Recognition of a Phosphoesterase Surface by a Helical Minibinder

The target, a phosphoesterase, posed a problem of mixed chemistry. Aromatic and aliphatic side chains lay among acidic and basic ones, on a surface built from both helices and loops. Covering nonpolar groups is generally favorable, but polar groups buried along with them need partners to replace the water they lose.

Target sequence: MLIGIMSDSHDNLDNIEKAVNIFNQRKVDIVLHAGDLVSPFTANEFEKLKAKFIGVFGNNDGDKPFLIRRFKDIGELHDDPFTFEIDGKKVVLMHAPKFLDELLEDKRYDIVIYGHTHKVDVRKGTSLVINPGECGGWLYGKSTVAILDTKTLNPEIIDL

Starting binder, 64 residues: SKEEVIEEAKKVLELLEELVKKNGKYKKLLKNHIRIFERFLKEEEEQEYGAFLNYMESVLAIIQ

The two are predicted to dock like this:
């Protein structure tokens, strides 16, 4: 399966559209958003996504009921951590892990996806750890998303 | 009230449009927020007004 991974989109309508277009062109099966969608009004861009969508709330996602209502036909939004399985892999999706090193030591997850730092982080060990970087690009000027093939577990970081 | 939220949103929109003319450094960011404000004014539902007020306050904090 192909997994689209994004985070910290922070209302950047152009970059959200670019990310959606890439994920649609690459025919990803599911998109995971690691938080900080921010405005529910960005739903207009996300609704063009052909893949399934699962997101978690970040620290700047202030109106969760409004976000959930606007995203109801797009996908699911959950409090972090959110654990699920994709293609037999145990995934945890979170925004701002407080105890990431302890979670990795427990080896309960095959794939750990997080955001918040706005910086790309790919670690390959007993678990695969992925921060896709910021989709928004307001903070550091580098806008990225990731695509992961569950068969290879080698994430591709894509500049927007 | 609905009328008060819409009037405040229009005032913020005018401020953002003026700042775009005067401030090239943040032009892309300001234009992005202008698109969101215009979307609210066109598509809003009354139950969303509280959330939009919070959004407006956060935008104003950025540009101050």
């Amino acid at each position: 399966m192909l997994i689209g991974i994004m985070s910290d989109s922070h209302d950047n309508l152009d970059n959200i559209e670019k990310a959606v277009n890439i994920f649609n062109q690459r025919k990803v099966d599911i998109v995971l958003h690691a938080g900080d969608l921010v405005s529910p009004f960005t739903a207009n861009e996300f609704e063009k996504l052909k893949a399934k969508f699962i997101g978690v709330f970040g620290n700047n996602d202030g109106d969760k009921p409004f976000l959930i209502r606007r995203f109801k036909d797009i996908g699911e939004l959950h409090d972090d951590p959110f654990t699920f399985e994709i293609d037999g892999k145990k995934v945890v999706l979170m925004h701002a892990p407080k105890f990431l090193d302890e979670l990795l030591e427990d080896k309960r997850y095959d794939i750990v996806i997080y955001g918040h730092t706005h910086k790309v982080d790919v670690r390959k060990g007993t678990s695969l750890v992925i921060n896709p970087g910021e989709c928004g690009g307001w903070l550091y000027g580098k806008s990225t998303v990731a695509i992961l093939d569950t068969k290879t577990l080698n994430p591709e970081i894509i500049d927007l | 009230s609905k009328e008060e939220v819409i009037e405040e949103a229009k005032k913020v929109l005018e401020l953002l449009e003026e700042l775009v003319k005067k401030n090239g450094k943040y032009k892309k960011l300001l234009k992005n927020h202008i698109r969101i404000f215009e979307r609210f004014l066109k598509e809003e539902e009354e139950q969303e007004y509280g959330a939009f007020l919070n959004y407006m306050e956060s935008v104003l904090a950025i540009i101050q």

All structures and binding changes were computed predictions, not measurements. Each swap was made in the binder, and the starting design served as the first running best.

(1) The binder bearing p.Asn32Leu was predicted to underperform the running best. In helix 2, Asn32 had hydrogen-bonded to the backbone of target Asp11 and Leu13 and rested against Trp138. Leucine's side chain cannot make such bonds, a likely cause, although the mutant could not be placed reliably on the target.

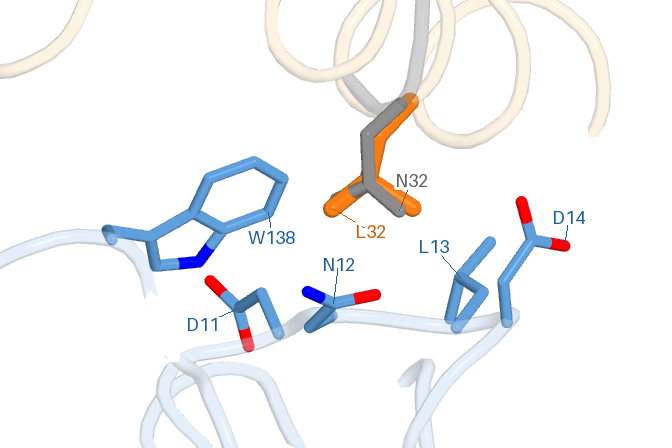
The p.Asn32Leu mutant laid onto the earlier pose near target Asp11, Leu13 and Trp138, with the old side chain gray, the new orange and target residues blue. The close-ups each come from a single predicted structure, whose polar contacts are dashed; the discussion ignores those that don't recur across predictions.

(2) Grafting p.Phe40Met onto the running best left its modelled grip about unchanged. Both side chains reached from helix 2 to target Phe41, suggesting that a flexible hydrophobe could stand in for the ring. Phe40 was retained.

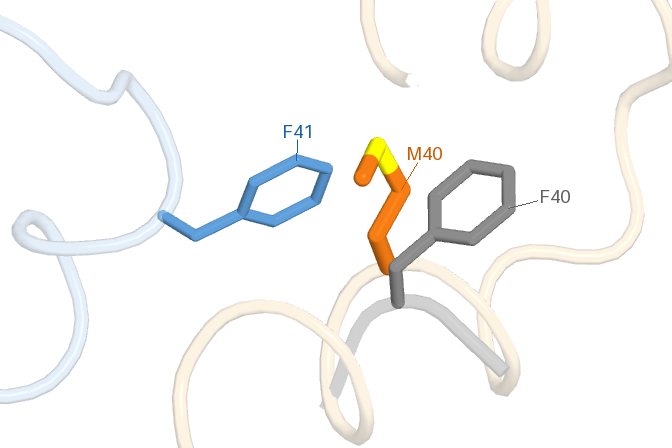
The p.Phe40Met swap beside target Phe41.

(3) Predicted binding after p.Glu48Asp improved greatly, making this mutant the running best. In helix 3, Glu48 had lain against target Phe66, which the shorter aspartate only grazed. Binder Arg39 gained packing with target Leu13 and Phe41, and binder Tyr55 with target Asp11. Drawing a carboxylate back from the aromatic ring may have let the helices settle better.

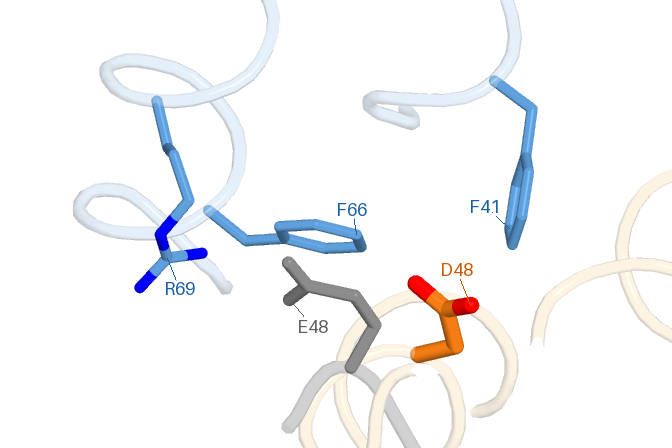
The p.Glu48Asp swap with target Phe41, Phe66 and Arg69.

(4) Binding after p.Arg39Tyr was computed to be far weaker. From helix 2, Arg39 had contacted target Leu13, Phe41 and Asn44, hydrogen-bonded to the Phe41 backbone and formed a salt bridge with target Glu45. Tyrosine still hydrogen-bonded to that glutamate but gave up the charge pair, backbone bond and Leu13 contact. Those losses, with others along helix 3, probably contributed.

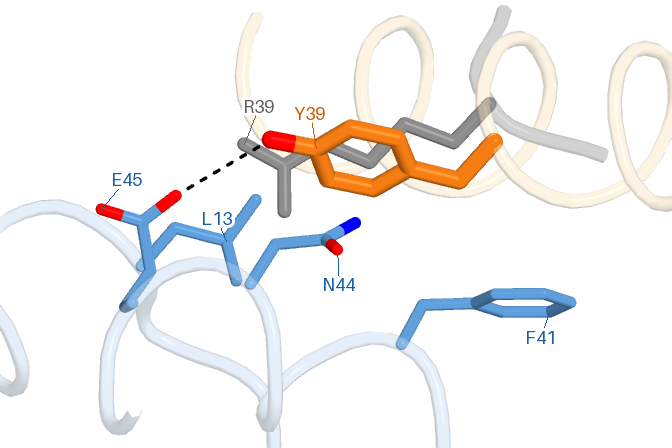
The p.Arg39Tyr swap among target Leu13, Phe41, Asn44 and Glu45.

(5) As a result of p.Leu29Gln + p.Arg39Pro, predicted affinity fell sharply. Binder Leu29 had leaned on target Trp138, and Arg39 had supplied its polar network. No dependable pose emerged. Proline may have distorted helix 2, where both swaps lay, but neither was tested alone.

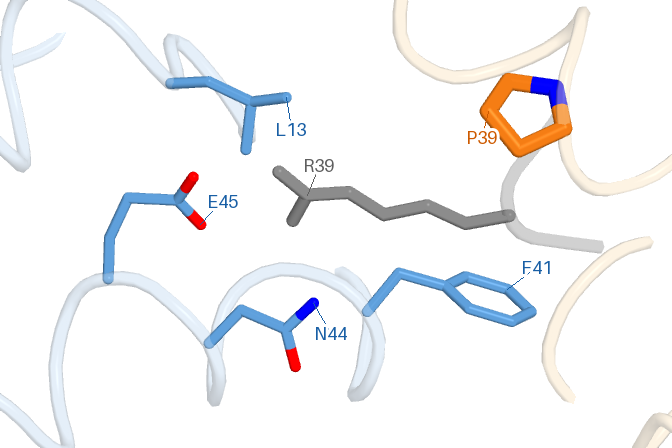
The p.Arg39Pro swap, laid onto the earlier pose, near target Phe41 and Glu45.

(6) The binder bearing p.Glu43Asp was expected to engage the target less tightly than the running best. This loop residue stayed against target Phe41 and gained a salt bridge with Arg70, but contacts elsewhere with target Leu13, Asp63 and Leu139 were lost. Pairing through a shorter side chain may have shifted the binder.

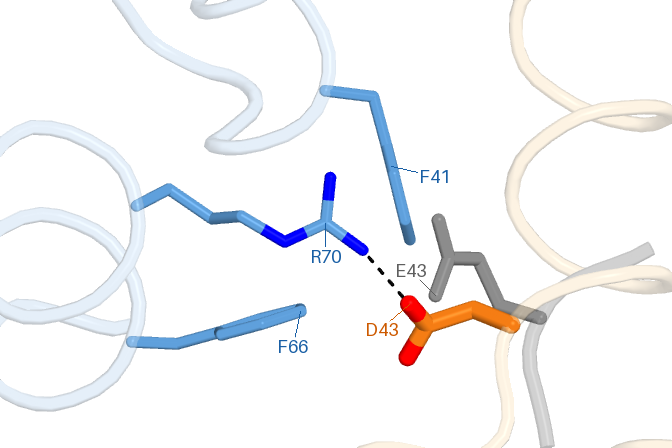
The p.Glu43Asp swap with target Phe41, Phe66 and Arg70.

(7) The binder bearing p.Gln47Ala + p.Asp48Ala outperformed the running best in the predictions and replaced it. Both polar residues of helix 3 had merely brushed target Phe66, whereas both alanines nestled against it. Small, helix-favoring, nonpolar residues plausibly suited the ring, though their separate contributions were unresolved.

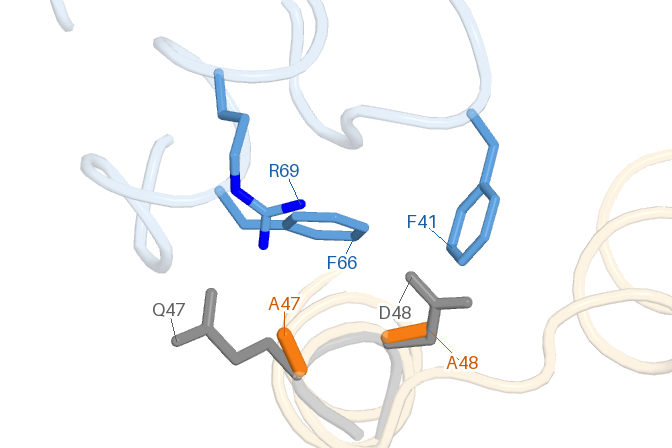
The p.Gln47Ala + p.Asp48Ala swaps with target Phe41, Phe66 and Arg69.

(8) Grafting p.Phe40Ser onto the running best greatly loosened its predicted grip. Serine still touched target Phe41, but binder Ala51 and Asn54 lost hydrogen bonds to target Asp63 and Asn60, respectively. Since methionine had been tolerated, position 40 appeared to need nonpolar bulk.

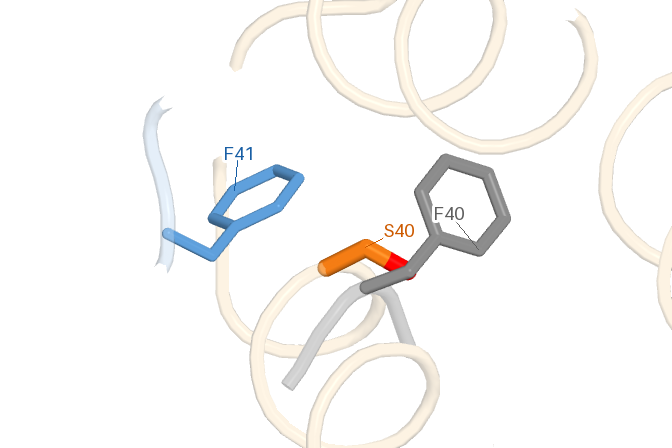
The p.Phe40Ser swap beside target Phe41.

(9) Modelled binding after p.Asn32Ile + p.Ala51Met was much reduced. Ile32 touched target Asn12 and Trp138 but lacked asparagine's bonds to the target backbone. In helix 3, Met51 added target Phe41 to alanine's contacts with Pro40, Asp63 and Phe66, yet its backbone no longer bonded to Asp63. Lost bonds, crowding or both could have been responsible.

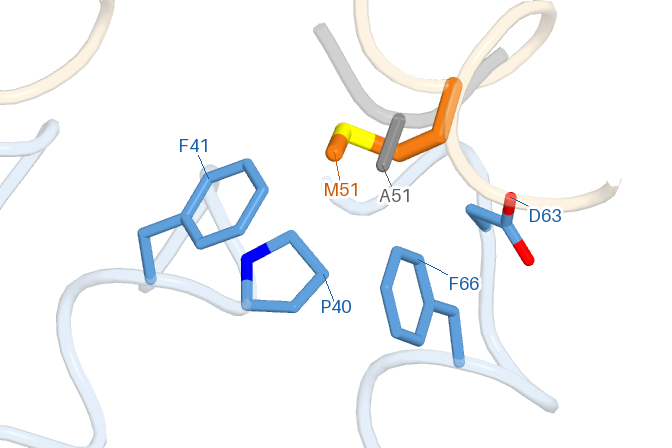
The p.Ala51Met swap among target Pro40, Phe41, Asp63 and Phe66.

(10) Binding after p.Arg39Tyr + p.Ser58Arg was computed to be about the same, and the pair was not kept. Tyr39 again traded the salt bridge with target Glu45 for a hydrogen bond. In helix 3, Ser58 had scarcely reached target Asp11 and Val38; arginine formed a salt bridge with the first and pressed against the second. Binder Lys31 also paired with target Asp14, so new charge pairs may have offset the lost one.

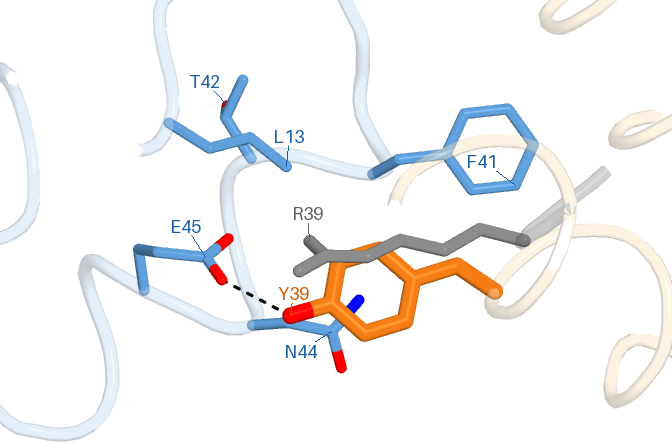
The p.Arg39Tyr swap near target Phe41, Asn44 and Glu45.

(11) As a result of p.Ser58Arg alone, predicted affinity decreased steeply. This time Arg58 only skimmed target Asp11, Val38 and Ser39, while binder Arg39 and Phe40 lost packing against target Phe41. Its salt bridge in the preceding mutant apparently depended on the accompanying swap.

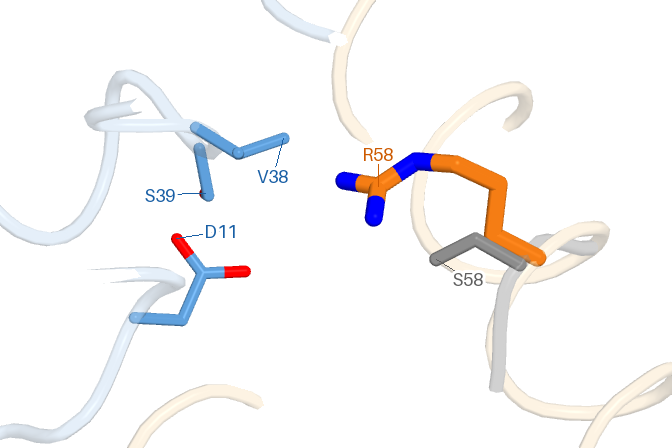
The p.Ser58Arg swap near target Asp11, Val38 and Ser39, with the old binder laid onto the new pose.

(12) The binder bearing p.Glu7Lys was expected to engage the target about as tightly as the running best. Neither side chain at this helix 1 position made lasting contact with the target, which probably made the charge reversal immaterial. Glu7 stayed.

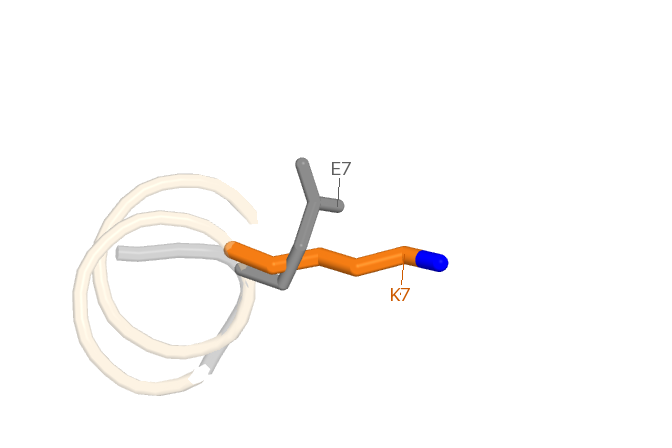
The p.Glu7Lys swap, with no target residue near enough to draw.

(13) The binder bearing p.Tyr55Asn + p.Ile62Trp was predicted to fall far short of the running best. In helix 3, Asn55 replaced tyrosine's packing against target Asp11 with a hydrogen bond. Trp62 kept isoleucine's contacts with target Trp138 and Leu139 and added His10. The pair alone could not show which swap carried the cost.

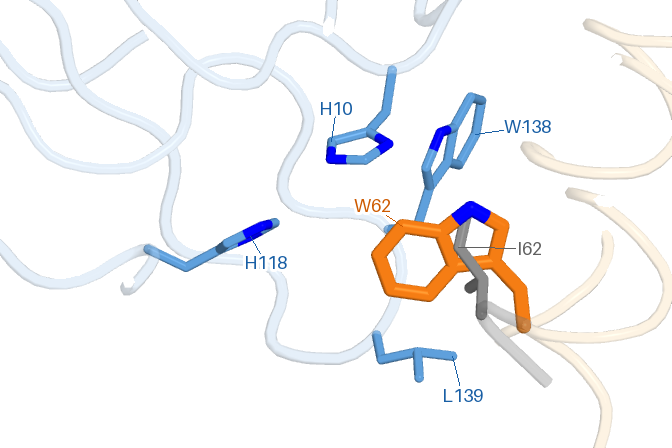
The p.Ile62Trp swap among target His10, His118, Trp138 and Leu139.

(14) Grafting p.Phe40Trp + p.Phe52Arg onto the running best severely loosened its modelled grip. Both phenylalanines had contacted target Phe41. Trp40 still did, but Arg52 in helix 3 found no stable partner, and binder Ala47 and Asn54 lost contacts. Uncovering the target ring was a plausible cause, though tryptophan's bulk could also have mattered.

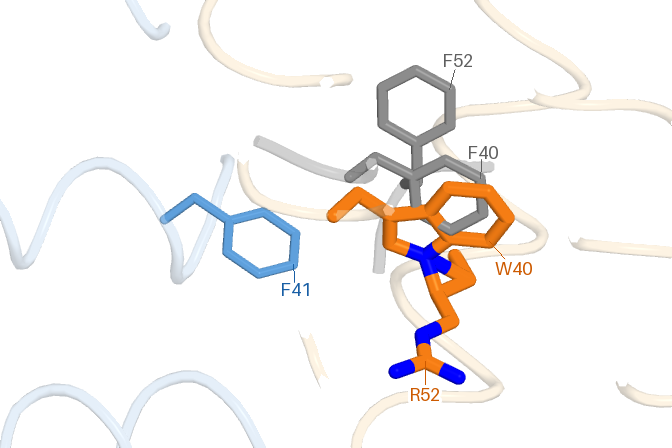
The p.Phe40Trp + p.Phe52Arg swaps beside target Phe41.

(15) Predicted binding after p.Tyr55Asn alone was greatly reduced. Packing against target Asp11 again gave way to a hydrogen bond, so this swap could account for the result of mutant 13. One bond, competing with water, probably could not repay the loss of tyrosine's broad surface.

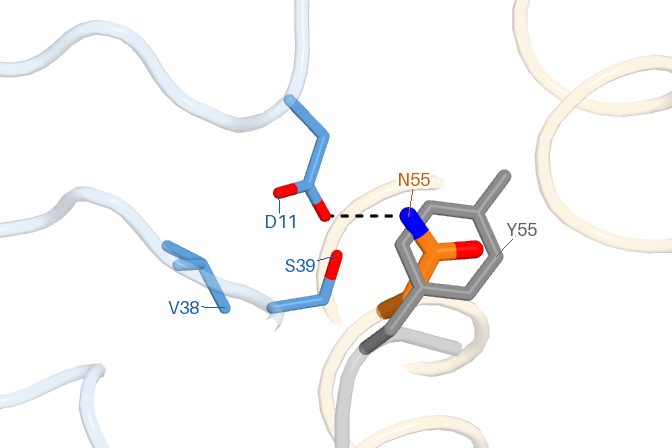
The p.Tyr55Asn swap with target Asp11, Val38 and Ser39.

(16) Binding after p.Arg39Tyr + p.Glu43Gln was computed to be weaker. Tyr39 preserved arginine's packing and hydrogen-bonded to target Glu45, but lacked the salt bridge and backbone bond. In the running best, binder Glu43 paired with target Arg70 and lay against Phe41; glutamine hardly reached either. Removing both charge pairs likely contributed.

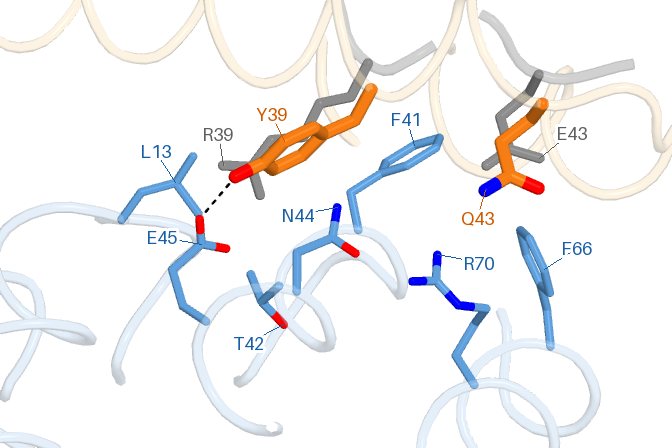
The p.Arg39Tyr + p.Glu43Gln swaps with target Phe41, Glu45 and Arg70.

The overall best was mutant 7, which differed from the start by p.Gln47Ala + p.Glu48Ala. It was predicted to bind far better than the starting design, through a confidently modelled interface.

Final sequence: SKEEVIEEAKKVLELLEELVKKNGKYKKLLKNHIRIFERFLKEEEEAAYGAFLNYMESVLAIIQ

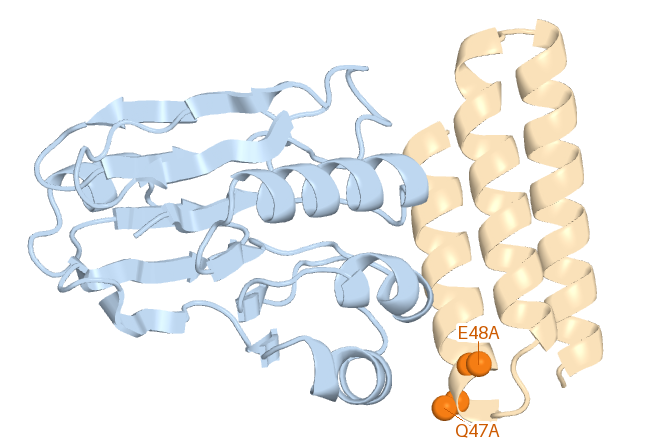
The final complex, with the target pale blue, the binder pale orange and side chains changed from the start as orange spheres.

The predictions favored a binder that surrounded target Phe41 with sizeable hydrophobes at positions 36, 40 and 52, and met target Phe66 with alanines at 47, 48 and 51. Binder Tyr55 offered a broad ring to target Asp11, while aliphatic residues at 29 and 62 covered target Trp138. Around this packing, the favored polar partners were binder Asn32 for the target backbone at Asp11 and Leu13, binder Arg39 for target Glu45, and binder Glu43 for target Arg70. The predictions disfavored glutamate at binder position 48, small polar residues at 40 or 55, aliphatic residues at 32, a shortened acid at 43, and either Tyr39 or Arg58 without the other.